# A minibinder against the Obg domain of GTPase Obg

The binder covers a patch of strands and adjoining loops on the Obg domain of the GTPase Obg from Novosphingobium aromaticivorans. This surface offers aromatic rings, several positively charged side chains and an exposed stretch of backbone. All structures and binding outcomes here are computer predictions, not measurements.

Target sequence: MHFLDQAKIFIRSGQGGPGAVSFRREKYVEYGGPDGGDGGKGGDIIFEAVTGLNTLIDFRYAQHFKAQRGHGGAGKNRTGAGGNDLVIKVPVGTQVLDDDRETVLLDLTEAGQREILLRGGDGGRGNASYKTSTNRAPRQHGPGWPGEEMYVWLRLKLL

Starting binder, 76 residues: ESEMEKYFKVVNEVEDYAEDILAKFGLQLPQQQVPYMTPEAFLEMLLNDLEKAIEDKEIFEEVKKEVKELFKEIVQ

This is the structural model for those sequences.
Amino acid sequence: MHFLDQAKIFIRSGQGGPGAVSFRREKYVEYGGPDGGDGGKGGDIIFEAVTGLNTLIDFRYAQHFKAQRGHGGAGKNRTGAGGNDLVIKVPVGTQVLDDDRETVLLDLTEAGQREILLRGGDGGRGNASYKTSTNRAPRQHGPGWPGEEMYVWLRLKLL
Amino acid sequence: ESEMEKYFKVVNEVEDYAEDILAKFGLQLPQQQVPYMTPEAFLEMLLNDLEKAIEDKEIFEEVKKEVKELFKEIVQ
């Protein structure tokens, strides 16, 4: 009988999207003012307990998980969309442990229980937000804040 | 440092580079669930994804060259 009750995986939440560098198109003016919007938030890493899974065997074949980066900002002060969250489905009764294999970070005991473990990074600022009286056409932007990343152990007791 | 940790450092660096490039074109790298594989197989998979995402062939070829060079530096 093969009994698999643990797996080590690497997880990454999404980086925030970059702020836009953009300028308005204005009639009879060579250079318009800045109008680049902010980037979107990166996607989170979420664990969900489900009843359709009984083992951790799939985690022997998928071991690196990354949520989506936030979308970049756009002209006309448009904020970028957030990146999609990554939901990692595990059997009911799965514990998520730190890399030390001792510290319990999450204990997923009920079907449908969802827990955010890693939060995505905030979006970067668009060039419109850098405008000052002395820098009326800024070309600066934020690249987006990094997400989080870590190794975790998944543990499931099988009968 | 384990072989898994060495491999995932390669995956992370290449993914970050790919995301920076795709952002310039308003494109997104999809959320990733990477199987355990050789680093060379991962590179090939990613380059196929980048070819689909980057419409300009000349830009894709330059990105491909840069990603391959980064890969060599990492695995030496």

In the starting model, the binder's first helix lies along this patch. Its Phe8 sits among the target's Phe10, Gln63, His64 and Tyr151, while its Glu15, Asp16, Glu19 and Asp20 form salt bridges with the target's Arg12, Lys66 and Arg69. A loop then leads into a short binder strand, residues 32 to 34, which pairs with the target backbone between Gln63 and Lys66.

Each variant is made from the best design so far and compared with it. Replacements always refer to the binder.

## p.Glu5Met/p.Asn12Tyr

Carrying p.Glu5Met/p.Asn12Tyr, the binder is predicted to bind far worse than the starting design. Both positions lie in the first helix. Glu5 forms a salt bridge with the target's Lys8 and rests on Tyr151, though it is also near the like-charged Asp99. Asn12 lies against the target's Phe10 and Arg12 and hydrogen-bonds to His64.

The variant cannot be placed reliably on the target, so its contacts are unknown. Methionine gives up the charge pair and tyrosine may be too large for the asparagine's site, but either could be responsible.

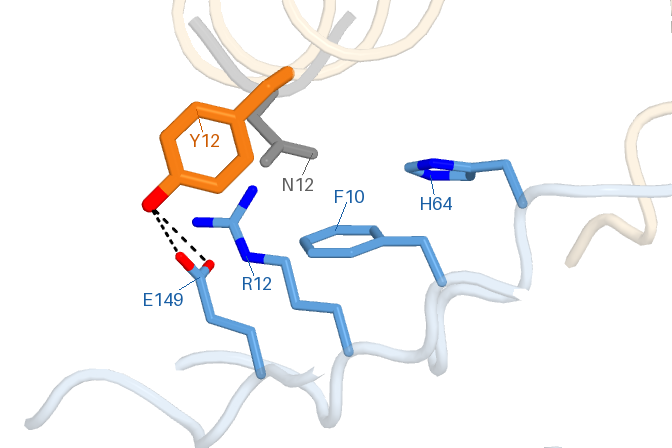
Close-up of p.Asn12Tyr with the target's Phe10, Arg12, His64 and Glu149, showing the old side chain in gray, the new one in orange and target residues in blue. Dashes in these pictures mark polar contacts in a single prediction; only those that persist from model to model count as bonds in the text.

## p.Glu58Lys

Given p.Glu58Lys, the variant is expected to roughly equal the starting design in binding the target. Position 58 is in the binder's third helix, and neither glutamate nor lysine makes lasting contact with the target there. Reversing this charge appears to matter little, and the replacement is not kept.

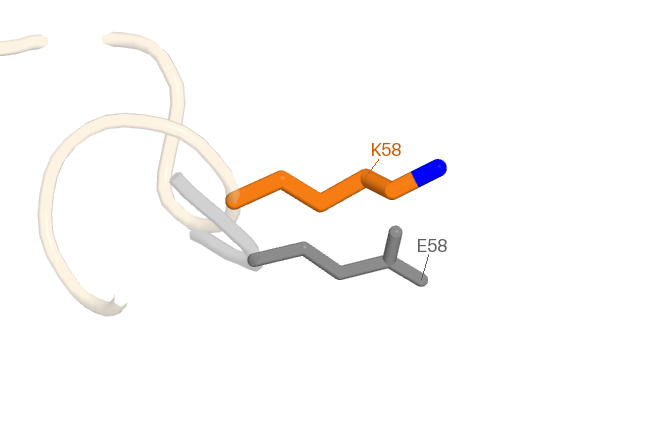
Close-up of p.Glu58Lys, with the old binder laid onto the new pose and no target residue near enough to draw.

## p.Glu19Ser

For the binder carrying p.Glu19Ser, the predicted association with the target is disfavored relative to the starting design. Glu19, in the first helix, forms a salt bridge with the target's Lys66 and leans on Arg69. The short, neutral serine only grazes Arg69.

The binder's Glu15 and Asp16 take over the pairing with Lys66, but its Phe8 loses contact with the target's Phe10 and Tyr151. A long acidic side chain at 19 may therefore help seat the whole helix.

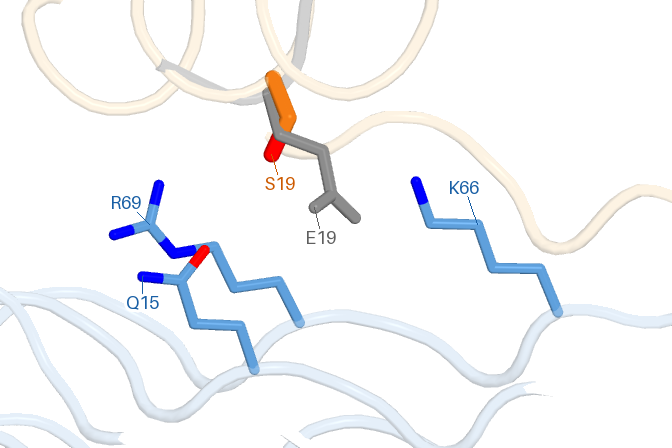
Close-up of p.Glu19Ser with the target's Gln15, Lys66 and Arg69.

## p.Glu15Arg/p.Asp16Glu

With p.Glu15Arg/p.Asp16Glu in place, modelled binding is far weaker than for the starting design. Both original helix residues form salt bridges with the target's Arg12, and Glu15 also lies against Lys66. No dependable arrangement emerges for the variant. Arginine at 15 would bring a positive charge between two basic target residues, a plausible cause, although the longer acid at 16 is not tested separately.

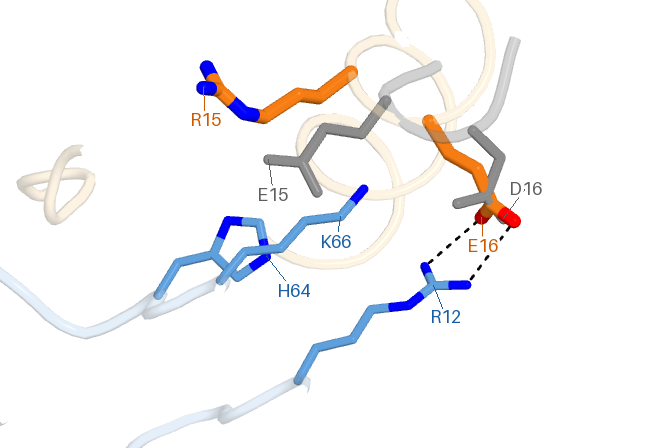
Close-up of p.Glu15Arg/p.Asp16Glu with the target's Arg12, His64 and Lys66.

## p.Phe8Arg/p.Glu19Gln

In the p.Phe8Arg/p.Glu19Gln variant, the computed bond with the target is much weaker than in the starting design. The position of the binder becomes uncertain. Arginine puts a charge where Phe8 nestles among the target's Phe10, Gln63, His64 and Tyr151. Glutamine keeps the length of Glu19 but cannot form its salt bridge with the target's Lys66. The helix probably loses support at two places, in unknown proportions.

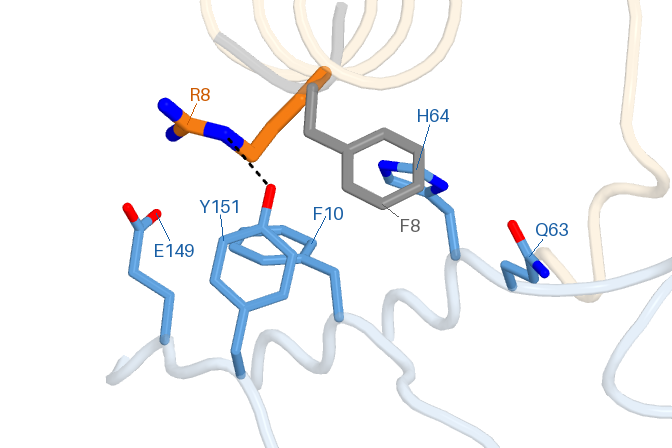
Close-up of p.Phe8Arg with the target's Phe10, Gln63, His64, Glu149 and Tyr151.

## p.Leu29Gln

Carrying p.Leu29Gln, the binder is predicted to bind worse than the starting design. Residue 29 sits in the loop before the strand and only brushes the target's Gln68, whether it is leucine or glutamine.

The differences appear nearby. The binder's Gln28 moves its hydrogen bond from the backbone of the target's Arg69 to that of Gly70, and the binder's Tyr36 gains a backbone hydrogen bond and packing with the target's Tyr61. Leucine may help hold the loop in shape, an indirect role that a polar residue would fill less well.

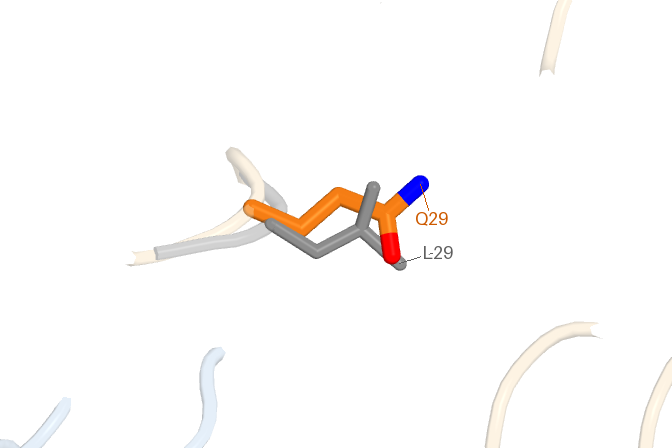
Close-up of p.Leu29Gln, with no target residue near enough to draw.

## p.Gln31Thr/p.Tyr36Leu/p.Val75Thr

Given p.Gln31Thr/p.Tyr36Leu/p.Val75Thr, the variant is expected to surpass the starting design in binding the target. It becomes the best design so far, and all three replacements are carried forward.

Just before the binder's strand, Gln31 touches the target's Ala67 and Leu86 and hydrogen-bonds to the backbone of Asp85. Of these contacts, threonine keeps only Leu86. Just after the strand, Tyr36 skims the target's Tyr61 and Gln63, whereas leucine settles against Gln63. Position 75, in the third helix, has no regular target contact. More compact side chains may fit better at the strand's ends, but no single replacement can be credited.

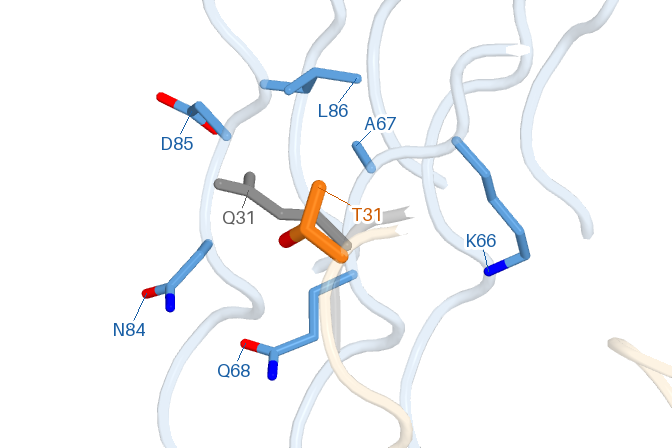
Close-up of p.Gln31Thr with the target's Lys66, Ala67, Gln68, Asn84, Asp85 and Leu86.

## p.Phe8Leu/p.Gln33Thr/p.Pro35Tyr

For the binder carrying p.Phe8Leu/p.Gln33Thr/p.Pro35Tyr, the predicted association is strongly disfavored relative to the best design so far. Leucine at 8 keeps the target's Phe10, His64 and Tyr151 but no longer reaches Gln63. In the strand, threonine lies on the target's Phe65 as glutamine does. In the following loop, tyrosine keeps the proline's contact with the target's Tyr61 and adds Ala62.

The binder's Thr31 and Leu36 also gain contacts, while its Gln28 loses the hydrogen bond to the target's Arg69. Losing the aromatic ring at 8 or the rigidity of proline could outweigh the additions.

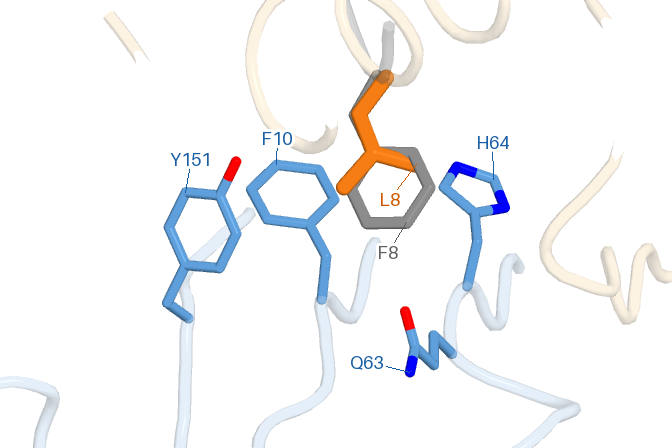
Close-up of p.Phe8Leu with the target's Phe10, Gln63, His64 and Tyr151.

## p.Asp16Trp

With p.Asp16Trp in place, binding is predicted to be far weaker than for the best design so far. Asp16 pairs with the target's Arg12, and with tryptophan there the binder finds no well-defined position. This single replacement suggests that the site suits a small acid, though lost charge and added bulk cannot be told apart.

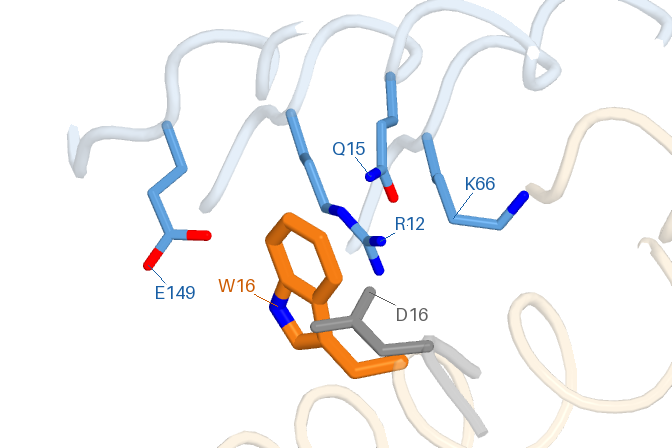
Close-up of p.Asp16Trp with the target's Arg12, Gln15, Lys66 and Glu149.

## p.Glu15Asp/p.Leu36Ala

In the p.Glu15Asp/p.Leu36Ala variant, the modelled bond with the target is much weaker than in the best design so far. Glu15 reaches the target's Arg12, but the shorter aspartate forms its salt bridge with Lys66 instead. Alanine at 36 gives up the leucine's contact with the target's Gln63, lying against Tyr61 and bonding to its backbone. The binder's Gln28 again loses its hydrogen bond to the target's Arg69. Charge alone may not be enough at 15, but the smaller residue at 36 could equally be the cause.

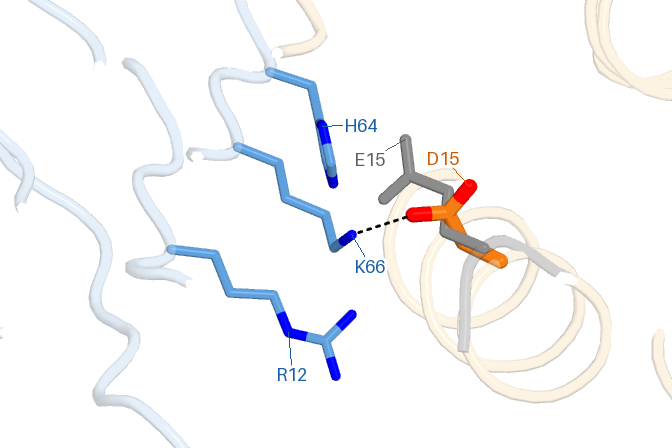
Close-up of p.Glu15Asp with the target's Arg12, His64 and Lys66.

## p.Phe8Tyr/p.Gln33Leu

Carrying p.Phe8Tyr/p.Gln33Leu, the binder is computed to bind far worse than the best design so far. Tyrosine at 8 retains the target's Phe10, Gln63 and His64 but loses Tyr151. Leucine at 33 keeps the target's Phe65 and adds Ala62, while the binder's Leu36 trades packing on Gln63 for a backbone hydrogen bond with Tyr61. The extra hydroxyl may fit poorly in the phenylalanine's site, although the strand replacement could also contribute.

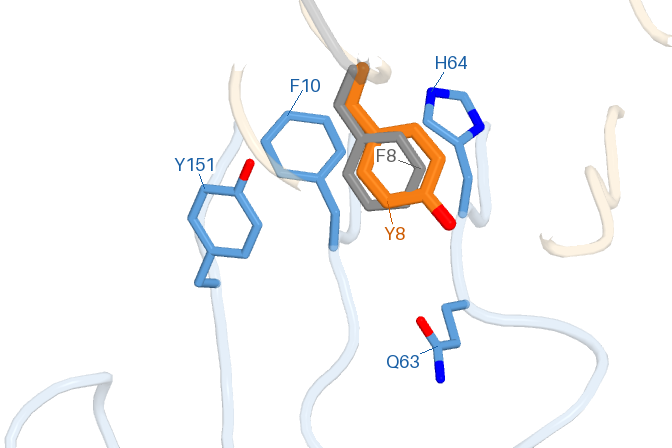
Close-up of p.Phe8Tyr with the target's Phe10, Gln63, His64 and Tyr151.

## p.Glu13Lys

Given p.Glu13Lys, the variant is expected to bind the target better than the best design so far, and the replacement is carried forward. Position 13 is in the first helix, but neither side chain has a persistent target contact, so the contacts do not explain the gain. One possibility is that lysine steadies this very acidic helix by pairing with the binder's own Asp16, a turn away.

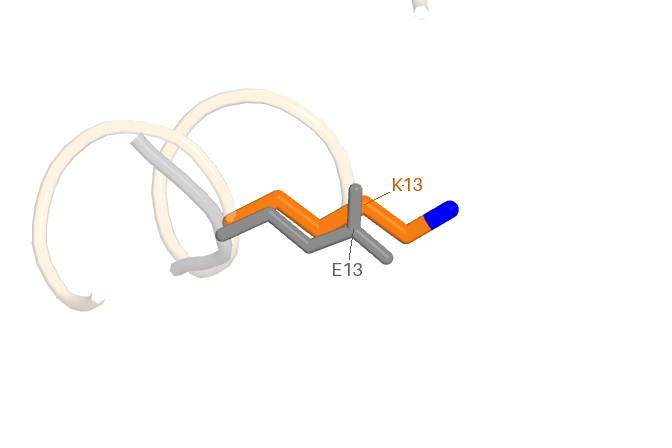
Close-up of p.Glu13Lys, with no target residue near enough to draw.

## p.Glu15Ile/p.Gln32Phe

For the binder carrying p.Glu15Ile/p.Gln32Phe, the computed association is strongly disfavored relative to the best design so far. In that design, Glu15 only lightly touches the target's Arg12, His64 and Lys66. Isoleucine rests against Lys66 but offers it no counter-charge. In the strand, phenylalanine preserves the backbone hydrogen bond with the target's Lys66 and loses the glutamine's contact with Leu86. Both replacements put hydrophobic groups beside a charged part of the target, which may account for the drop.

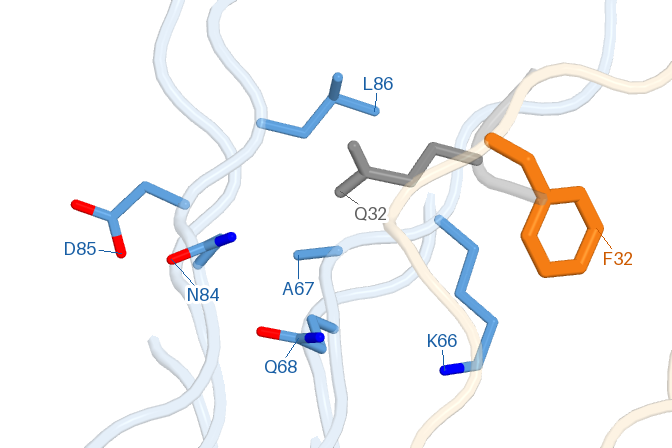
Close-up of p.Gln32Phe with the target's Lys66, Ala67, Gln68, Asn84, Asp85 and Leu86.

## p.Gln28Phe/p.Leu36Glu

With p.Gln28Phe/p.Leu36Glu in place, predicted binding is far weaker than for the best design so far. In the loop, phenylalanine still lies against the target's Gln68 and His71, but it cannot make the glutamine's hydrogen bond to the backbone of Arg69. Glutamate at 36 loses the leucine's packing on the target's Gln63 and forms a backbone hydrogen bond with Tyr61. Either loss could matter, and the new bond apparently does not compensate.

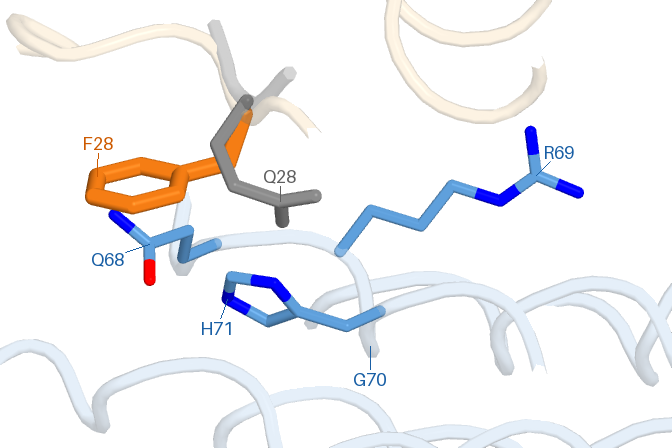
Close-up of p.Gln28Phe with the target's Gln68, Arg69, Gly70 and His71.

## p.Glu58Lys/p.Leu70Ala

In the p.Glu58Lys/p.Leu70Ala variant, the bond with the target is predicted to be stronger than in the best design so far. Both replacements are carried forward. They lie in the third helix and make no sustained contact with the target, before or after.

The first helix nonetheless engages more closely: Asn12 gains packing on the target's Phe10 and a backbone hydrogen bond with Arg12, and Glu15 hydrogen-bonds to His64. The binder's Leu36 stops packing on the target's Gln63. Altered packing within the binder may be responsible. Since p.Glu58Lys alone makes little difference in the starting design, p.Leu70Ala is a candidate, but it is never tested by itself.

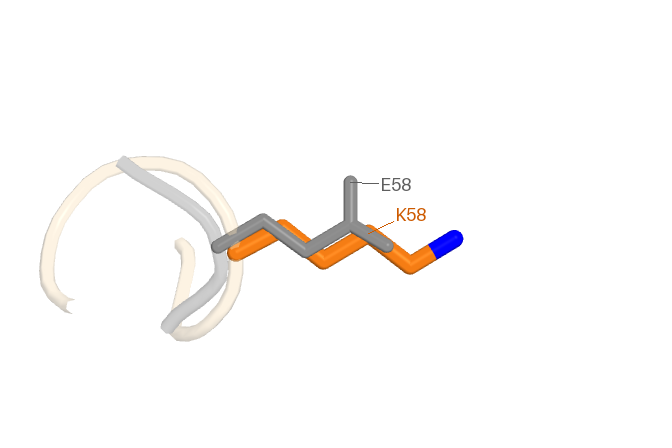
Close-up of p.Glu58Lys, with no target residue near enough to draw.

## p.Gln28Arg/p.Thr31Asn/p.Ile74Val

Carrying p.Gln28Arg/p.Thr31Asn/p.Ile74Val, the binder is predicted to bind about as well as the best design so far, and the replacements are not kept. Arginine at 28 preserves the glutamine's contacts with the target's Gln68, His71 and Arg69 backbone, and adds a hydrogen bond to the backbone of Gly82. Asparagine at 31 keeps the target's Leu86 but exchanges packing on Ala67 and Asn84 for hydrogen bonds to the backbones of Gln68 and Asp85. Position 74, in the third helix, stays out of the interface.

The loop seems to tolerate other hydrogen-bond donors. The extra bonds bring no net gain, perhaps because they merely replace bonds to water.

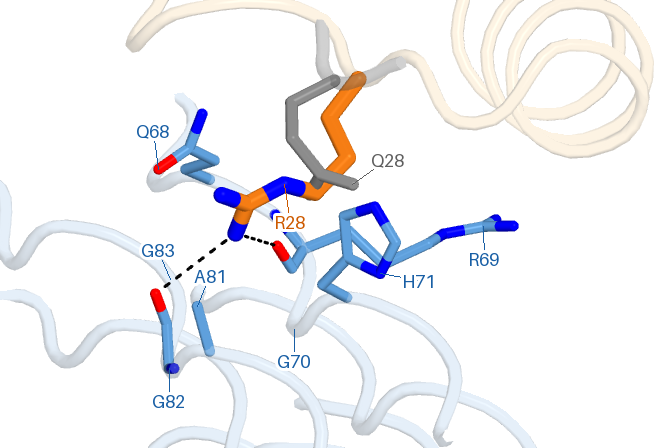
Close-up of p.Gln28Arg with the target's Gln68, Arg69, Gly70, His71, Ala81, Gly82 and Gly83.

## p.Glu19Phe

Given p.Glu19Phe, the variant is expected to fall far short of the best design so far in binding the target. Glu19 pairs with the target's Lys66 and lies against Arg69, whereas the phenylalanine variant has no reliable placement. Like serine and glutamine, phenylalanine removes the negative charge, and its bulk may explain why the loss is larger than with serine.

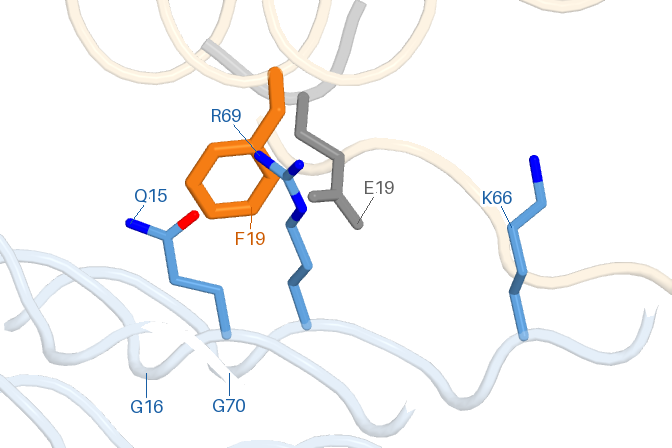
Close-up of p.Glu19Phe with the target's Gln15, Gly16, Lys66, Arg69 and Gly70.

## The final design

The best design overall carries p.Glu13Lys/p.Gln31Thr/p.Tyr36Leu/p.Glu58Lys/p.Leu70Ala/p.Val75Thr. It is predicted to bind far better than the starting design, and its interface is modelled with confidence.

Final sequence: ESEMEKYFKVVNKVEDYAEDILAKFGLQLPTQQVPLMTPEAFLEMLLNDLEKAIEDKKIFEEVKKEVKEAFKEITQ

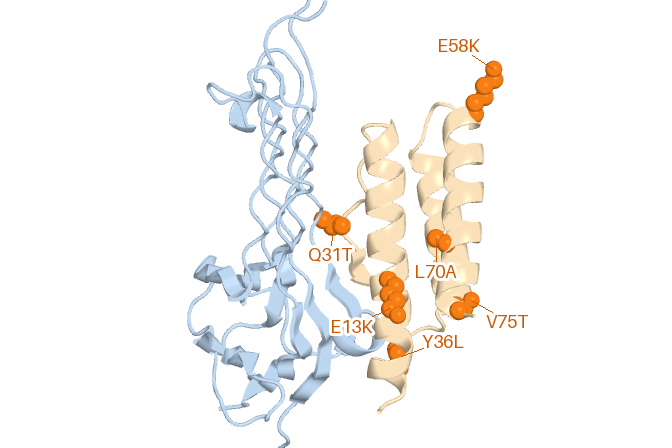
The whole final complex, with the target in pale blue, the binder in pale orange and the side chains that differ from the start as orange spheres.

## What this target wants from a binder

The predictions favor a helix with an acidic face toward the target's basic residues: Glu15 and Asp16 at Arg12, Glu19 at Lys66, and Asp20 at Arg69. Single replacements support this directly at 16 and 19, where bulky aromatics are especially worth avoiding. They also favor keeping Phe8 among the target's Phe10, Gln63, His64 and Tyr151, with the small, polar Asn12 nearby. Every variant altering 8, 12 or 15 fares far worse, though always with other replacements present.

Beside the helix, the favored designs pair strand residues 32 to 34 with the target backbone. They have a side chain at 28 that can donate a hydrogen bond to the backbone of the target's Arg69, leucine at 29, a compact polar residue at 31 against the target's Leu86, and proline and leucine at 35 and 36.

Added contacts alone are a poor guide, since a new backbone bond from binder residue 36 to the target's Tyr61 appears only in variants predicted to bind worse. The predictions instead favor preserving the charge pairs and aromatic packing while refining the ends of the strand and positions outside the interface, such as 13 and those in the third helix.